Scientist: How does a minibinder grip a site that mixes greasy side chains with charged ones? The target is an HTH merR-type domain-containing protein from a Planctomycetota bacterium.

Target: MRSDAMREERLTFAELTKLSGLKETLLRRYVMLGLIEPLGKGRGRRLLFDRRAVRRAKLIYMLNKSGYTLEEIRRIFIDSRRRPVEPREGGVE

Starting binder: QRRPALTAEDREFLREFLSKVTEADDESLPTVYFDLIRRHFSKSSARVLSAILRFAAEDLGLDTDDFIRRVQ

Computed backbone of the complex, before any changes:
Amino acid sequence: MRSDAMREERLTFAELTKLSGLKETLLRRYVMLGLIEPLGKGRGRRLLFDRRAVRRAKLIYMLNKSGYTLEEIRRIFIDSRRRPVEPREGGVE
Amino acid sequence: QRRPALTAEDREFLREFLSKVTEADDESLPTVYFDLIRRHFSKSSARVLSAILRFAAEDLGLDTDDFIRRVQ
């Protein structure tokens, strides 16, 4: 039997917490820091996440527990998209 | 306390690992893990490689020591 639960695999934040095995407060920090990006910005009633966010969260956790700060991890994950480097956020406003 | 800084090679490994592993289908995941680890095995620091090896073995449900032996 093939798994077809994957057709529209959208996870709520609660499901992401359960599947990753991480604390809700920690996952909320990952989202706030941009390490985990939701699929929608709260369209409807709550944030939805790609199922792939489970493995991403686990990887971030493993790196953090290995001694790397979330900022160091963020630099790896955010800069991997080759986005234009923006000036310091605090310097513009 | 004294953790080594991430090298450029470590950052490349982690960046590629994240991208390919998060996009892989369950069926292709073992191949993706083996390919990435082999390609970066001699370039990455021991700390990063060790962490990734353990993560991959656990994610695949394999014995960690056995998995490490296979990729060497």
């Amino acid at each position: 039997m093939r798994s077809d639960a994957m057709r529209e695999e959208r996870l709520t934040f609660a499901e992401l917490t359960k599947l990753s095995g991480l604390k809700e407060t920690l996952l909320r920090r990952y989202v706030m820091l941009g390490l985990i990006e939701p699929l929608g910005k709260g369209r409807g009633r709550r944030l939805l996440f790609d199922r792939r966010a489970v493995r991403r969260a686990k990887l971030i956790y493993m790196l953090n527990k290995s001694g790397y700060t979330l900022e160091e991890i963020r630099r790896i994950f955010i800069d991997s998209r080759r986005r234009p480097v923006e000036p310091r956020e605090g310097g513009v406003e | 306390q004294r953790r080594p800084a991430l090298t450029a090679e470590d950052r490349e490994f982690l960046r590629e690992f994240l991208s390919k592993v998060t996009e892989a289908d369950d069926e292709s995941l073992p191949t993706v893990y083996f390919d990435l680890i082999r390609r970066h095995f001699s370039k990455s620091s021991a700390r990063v490689l060790s962490a990734i090896l353990r993560f991959a073995a656990e994610d695949l449900g394999l014995d960690t020591d056995d998995f490490i032996r296979r990729v060497q």

Colleague: Burying nonpolar surface generally helps, while burying a charge without a partner is costly. Every structure and outcome here is a computed prediction, with no laboratory measurement behind it. Each variant is compared with the reference, the best design so far.

Scientist: Could replacing binder Thr22 with Asp weaken the interaction?

Colleague: Unlikely; it is predicted to strengthen it. Thr22, in the first helix, only rests against target Arg56. Asp forms a salt bridge with that arginine and a backbone hydrogen bond with target Arg52, so charge pairing probably explains the gain. This becomes the reference.

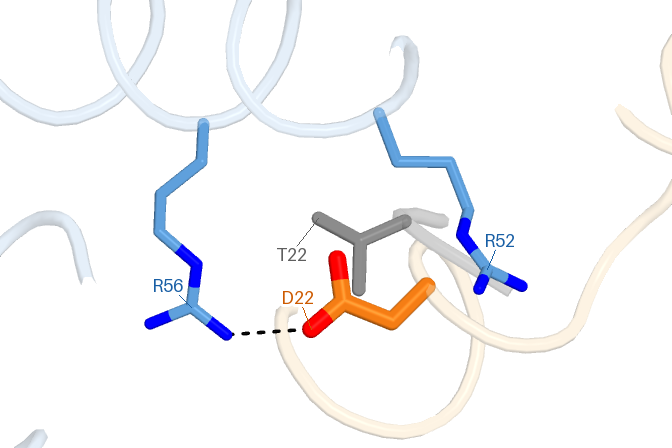
Binder Thr22 to Asp beside target Arg52 and Arg56, with the old side chain gray, the new one orange and target residues blue. These views use one predicted model apiece and draw its polar contacts as dashes; the discussion ignores those that don't recur across predictions.

Scientist: What do Pro4 to Ala, Asp26 to Glu and Val48 to Phe do to affinity?

Colleague: They raise it, by prediction, and all carry forward. Val48, in the third helix, touches target Tyr68; the larger Phe also reaches target Leu63 and makes a backbone hydrogen bond with Tyr68. Positions 4 and 26 only graze the target. Better nonpolar filling is plausible, though the credit can't be divided.

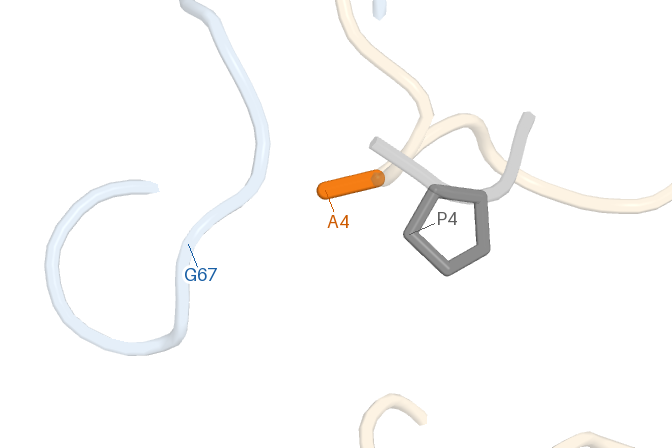
Binder Pro4 to Ala near target Gly67.

Scientist: What happens to binding with Ala5 to Glu, Leu53 to Val and Phe55 to Asn?

Colleague: Predicted binding gets weaker. Phe55, in the third helix, lies across target Arg55, Lys58, Leu59 and Met62, whereas the small, polar Asn keeps only Leu59 and Met62. Positions 5 and 53 make little or no contact, so I suspect the missing ring.

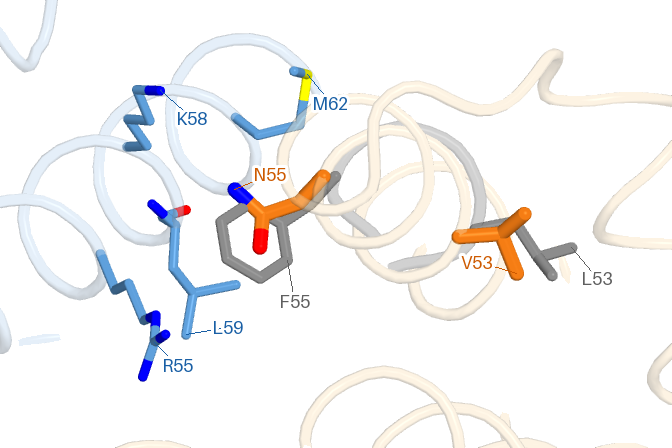
Binder Phe55 to Asn and Leu53 to Val, with target Arg55, Lys58, Leu59 and Met62.

Scientist: Could Arg11 to Leu, Leu14 to Tyr and Asp22 to Arg weaken the interaction?

Colleague: Yes, the predicted loss is large. Arg22 gives up the salt bridge to target Arg56 and brings positive charge among arginines. Tyr14 loses leucine's contact with target Phe77, while position 11 still touches target Ile76. Charge reversal is a likely contributor.

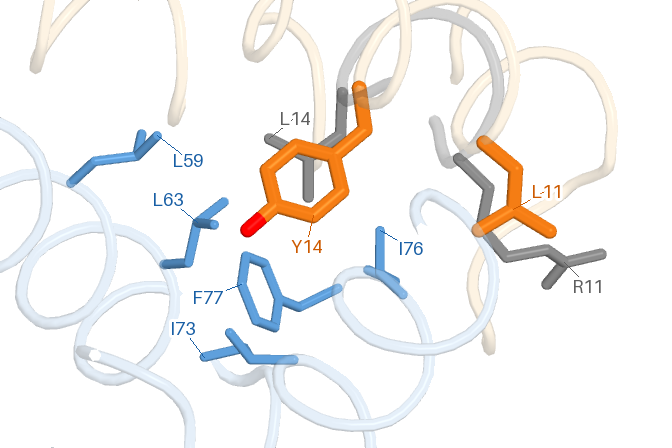
Binder Leu14 to Tyr and Arg11 to Leu, with target Leu63, Ile76 and Phe77.

Scientist: What do Tyr33 to Phe, Arg54 to Glu, Phe55 to Asn and Asp59 to His do to affinity?

Colleague: They are expected to reduce it, and the binder shifts position. Target Arg55 loses its hydrogen bond with Tyr33, its packing with Phe55 and its salt bridge with Asp59. Glu54 lets go of target Met62. A new hydrogen bond from Asn55 to target Ser66 apparently can't compensate.

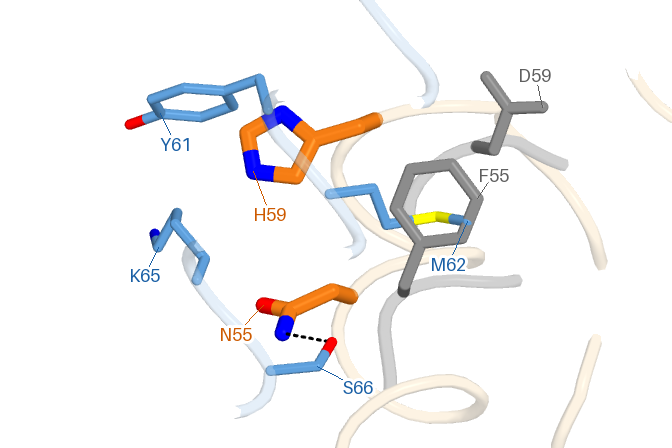
Binder Phe55 to Asn and Asp59 to His near target Tyr61, Met62 and Ser66, with the old binder laid onto the new pose.

Scientist: What happens if we go back, with Ala4 to Pro, Asp22 to Thr and Phe48 to Val?

Colleague: Modelled binding gets much weaker. The salt bridge to target Arg56 disappears, as does position 48's reach to target Leu63. Binder Arg3 pairs with target Glu72 again, seemingly a poor exchange.

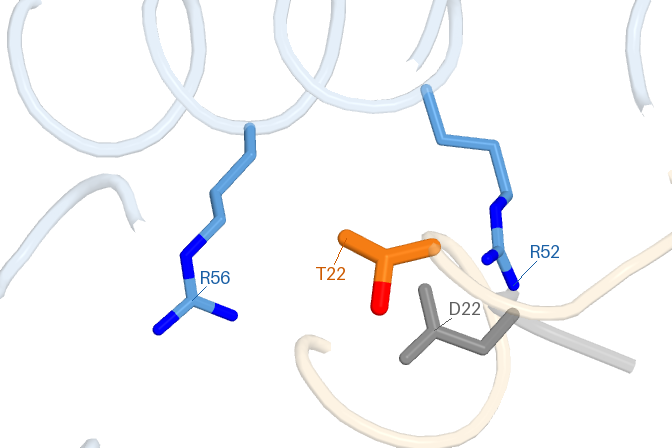
Binder Asp22 to Thr beside target Arg52 and Arg56.

Scientist: Could Ala5 to Gly, Phe48 to Arg and Asp59 to Ser weaken the interaction?

Colleague: Yes, predicted binding falls sharply, and no reliable arrangement emerges. Judging from the old contacts alone, Arg48 would put a charge against greasy target Leu63, and Ser59 would forfeit the salt bridge to target Arg55.

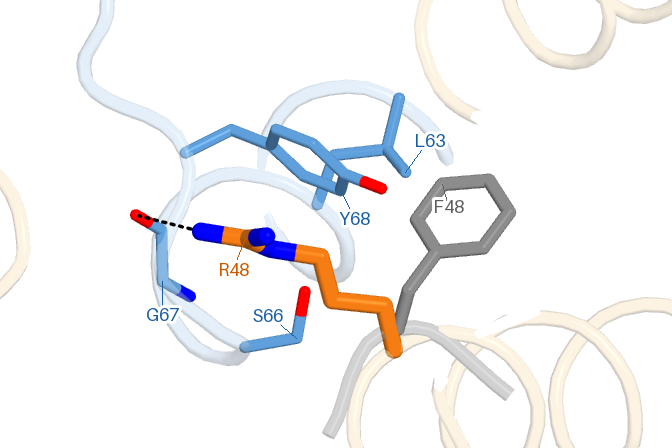
Binder Phe48 to Arg, with target Leu63, Ser66, Gly67 and Tyr68.

Scientist: What do Arg2 to Pro, Ala5 to Glu, Lys43 to Gly and Ile68 to Trp do to affinity?

Colleague: They raise computed affinity, giving a new reference. Binder Gln1 now leans on target Ser66, but Pro2 and Glu5 merely brush the target, and positions 43 and 68 have no lasting contact. The contacts don't really explain this gain.

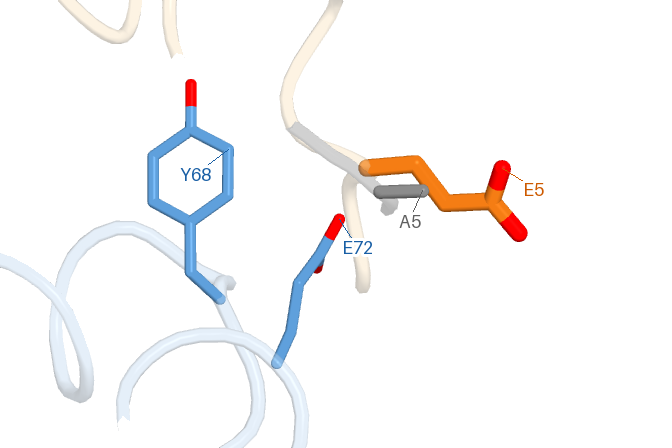
Binder Ala5 to Glu near target Tyr68 and Glu72.

Scientist: What happens to binding with Leu18 to Phe, Leu29 to Trp, Phe48 to Leu and Asp59 to Gln?

Colleague: It is predicted to weaken greatly. Phe18 spreads beyond target Phe77 to neighbours including Leu59 and Ile76, and Trp29 meets target Arg55. However, Leu48 misses target Leu63, and neutral Gln59 loses the salt bridge to Arg55. More contact in one place needn't mean a better design.

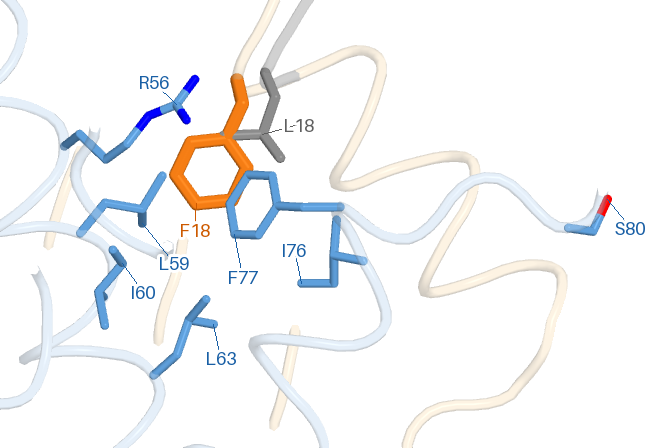
Binder Leu18 to Phe among target Arg56, Leu59, Ile60, Ile76 and Phe77.

Scientist: Could Asp25 to Ser, Val32 to Ala and Phe34 to Ile weaken the interaction?

Colleague: Unlikely; predicted binding stays similar, so the reference stands. None holds the target before or after. Binder Leu14 slips off target Phe77 and Glu26 loses a salt bridge to target Arg55, suggesting those contacts are dispensable here.

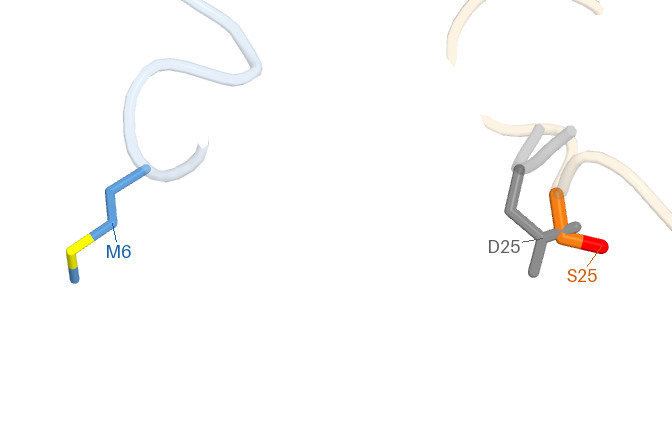
Binder Asp25 to Ser near target Met6.

Scientist: What does Phe55 to Asn alone do to affinity?

Colleague: It greatly reduces predicted affinity, leaving no trustworthy placement. This isolates the position. The ring presumably anchors the binder by covering target Leu59, Met62 and the carbon stems of target Arg55 and Lys58.

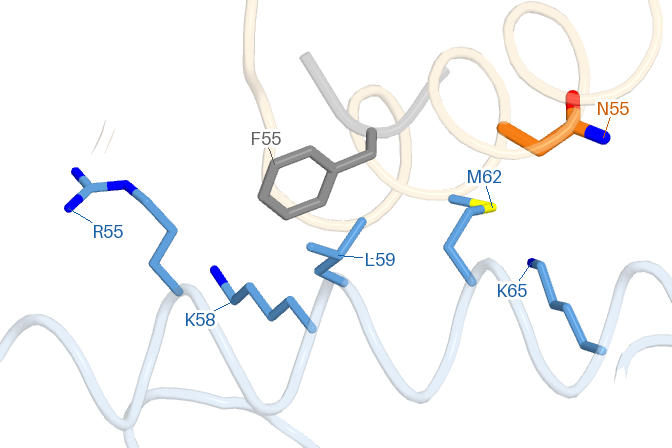
Binder Phe55 to Asn with target Arg55, Lys58, Leu59 and Met62, the variant laid onto the earlier design's pose.

Scientist: What happens with Glu26 to Arg, Leu29 to Ile, Ala51 to Gln and Arg54 to Asn?

Colleague: Expected binding gets far weaker. Arg26 swaps the salt bridge with target Arg55 for likely repulsion near target Arg51. Gln51 hydrogen-bonds to target Ser66, which alanine only skims, but Asn54 leaves target Met62 and binder Arg47 leaves target Tyr68.

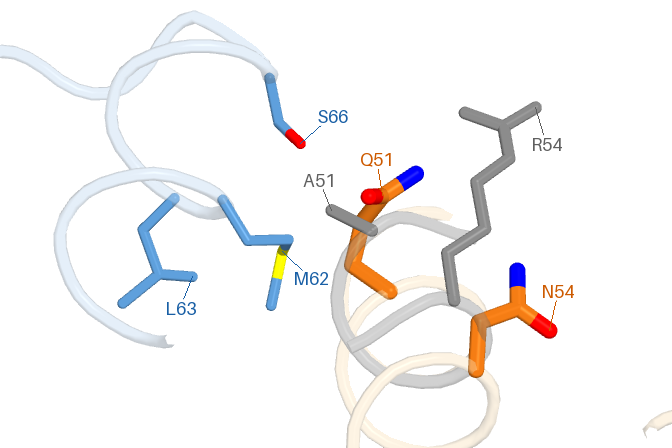
Binder Ala51 to Gln and Arg54 to Asn, with target Met62, Leu63 and Ser66.

Scientist: Could Glu5 to His, Ala24 to Asn, Ala51 to Asp and Arg54 to Gln weaken the interaction?

Colleague: Yes, substantially, in the prediction. Asp51 also bonds to target Ser66, but sets a charge against nonpolar target Met62. Again position 54 loses Met62 and binder Arg47 loses target Tyr68. Contacts at positions 5 and 24 hardly change.

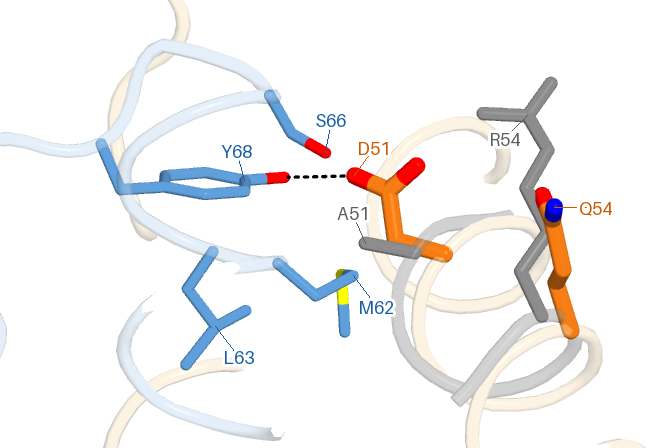
Binder Ala51 to Asp and Arg54 to Gln, with target Met62, Leu63, Ser66 and Tyr68.

Scientist: What does Ala24 to Glu do to affinity?

Colleague: It leaves predicted affinity about the same and isn't kept. Neither residue at this loop position settles against the target, so the added charge probably lacks a steady partner.

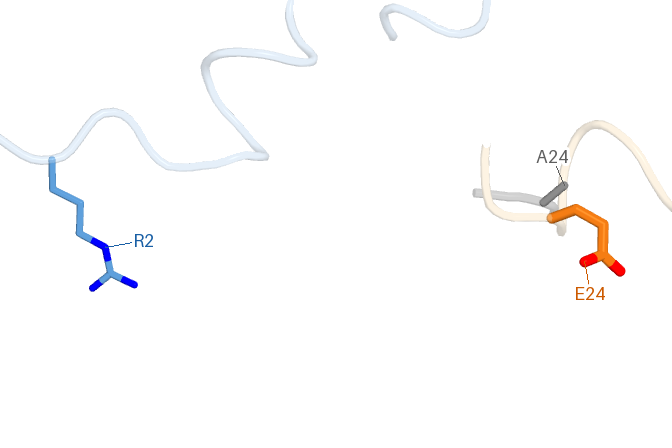
Binder Ala24 to Glu near target Arg2.

Scientist: What happens to binding with Asp25 to Ser, Arg54 to Glu and Phe55 to Asn?

Colleague: Computed binding gets much weaker, with no dependable pose. Both residues that packed against target Met62 are replaced, but losing Phe55 alone does as much, so this says little about the others.

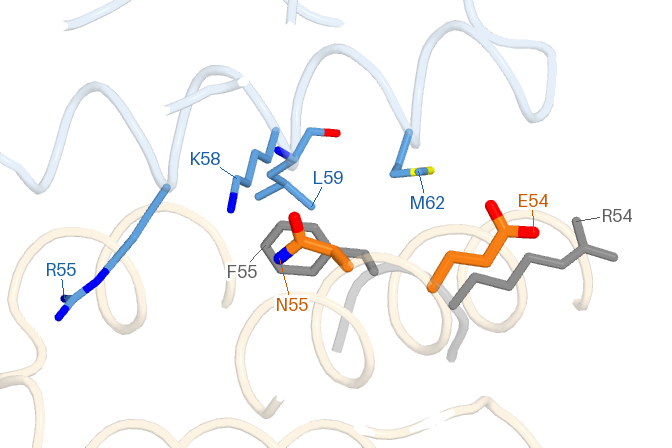
Binder Phe55 to Asn and Arg54 to Glu, with target Arg55, Lys58, Leu59 and Met62.

Scientist: Could Arg70 to Ala weaken the interaction?

Colleague: Unlikely; it should stay similar in the model. This fourth-helix position lies away from the target with either side chain. The reference is unchanged.

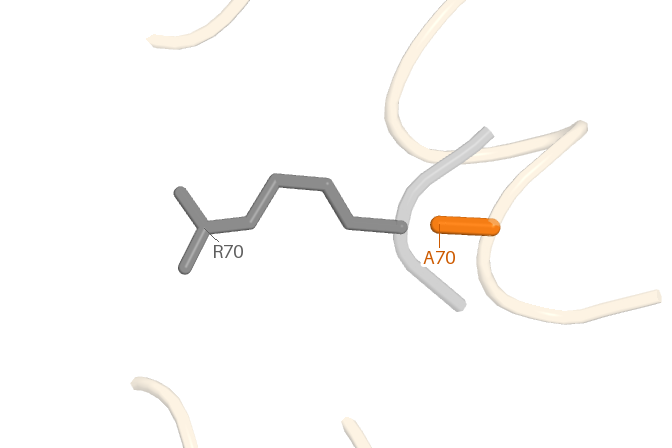
Binder Arg70 to Ala, with no target residue close enough to draw.

Scientist: What do Gln1 to Ile, Glu5 to Ile and Ala51 to Gln do to affinity?

Colleague: They lower it, as predicted here. The isoleucines keep much the same contacts. Gln51 bonds to target Ser66, yet binder Arg47 and Arg54 come off target Tyr68 and Met62. Every variant with a larger, polar residue at 51 loses that packing, suggesting crowding, though none isolates it.

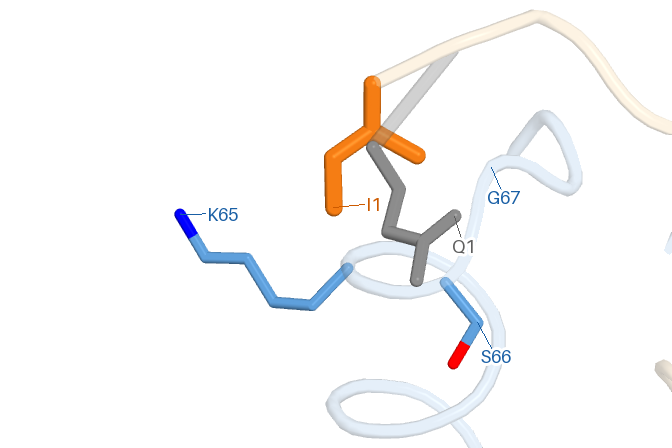
Binder Gln1 to Ile near target Lys65, Ser66 and Gly67.

Scientist: Which design is best overall?

Colleague: The one combining Arg2 to Pro, Pro4 to Ala, Ala5 to Glu, Thr22 to Asp, Asp26 to Glu, Lys43 to Gly, Val48 to Phe and Ile68 to Trp. Its predicted binding is far better than the start's, with a confidently modelled interface.

Final binder: QPRAELTAEDREFLREFLSKVDEADEESLPTVYFDLIRRHFSGSSARFLSAILRFAAEDLGLDTDDFWRRVQ

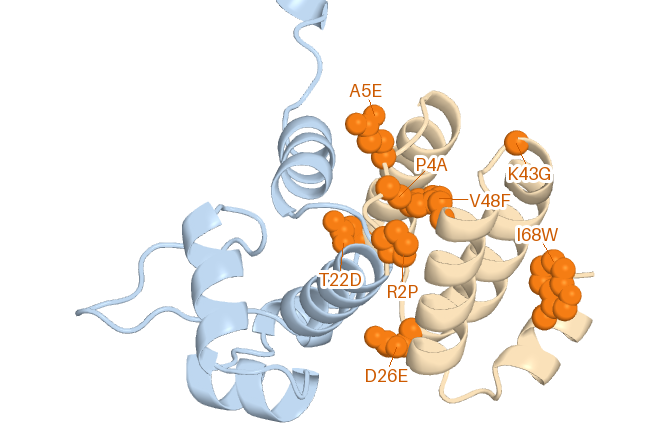
The final complex, with the target pale blue, the binder pale orange and side chains differing from the start as orange spheres.

Scientist: So what does this target want?

Colleague: The predictions favor nonpolar packing flanked by acids that meet its arginines. Single replacements support binder Phe55 over target Leu59 and Met62, and Asp22 beside target Arg56. Grouped replacements point to Phe48 against target Leu63 and Tyr68, Leu14 against target Leu63 and Ile76, and Asp59 paired with target Arg55. They also favor a small residue at binder position 51, with Arg47 and Arg54 lying on target Tyr68 and Met62.

The predictions argue against trading Phe55 for a small polar residue and, less directly, against positive charge at binder positions 22, 26 or 48, or gaining a hydrogen bond to target Ser66 at the expense of packing.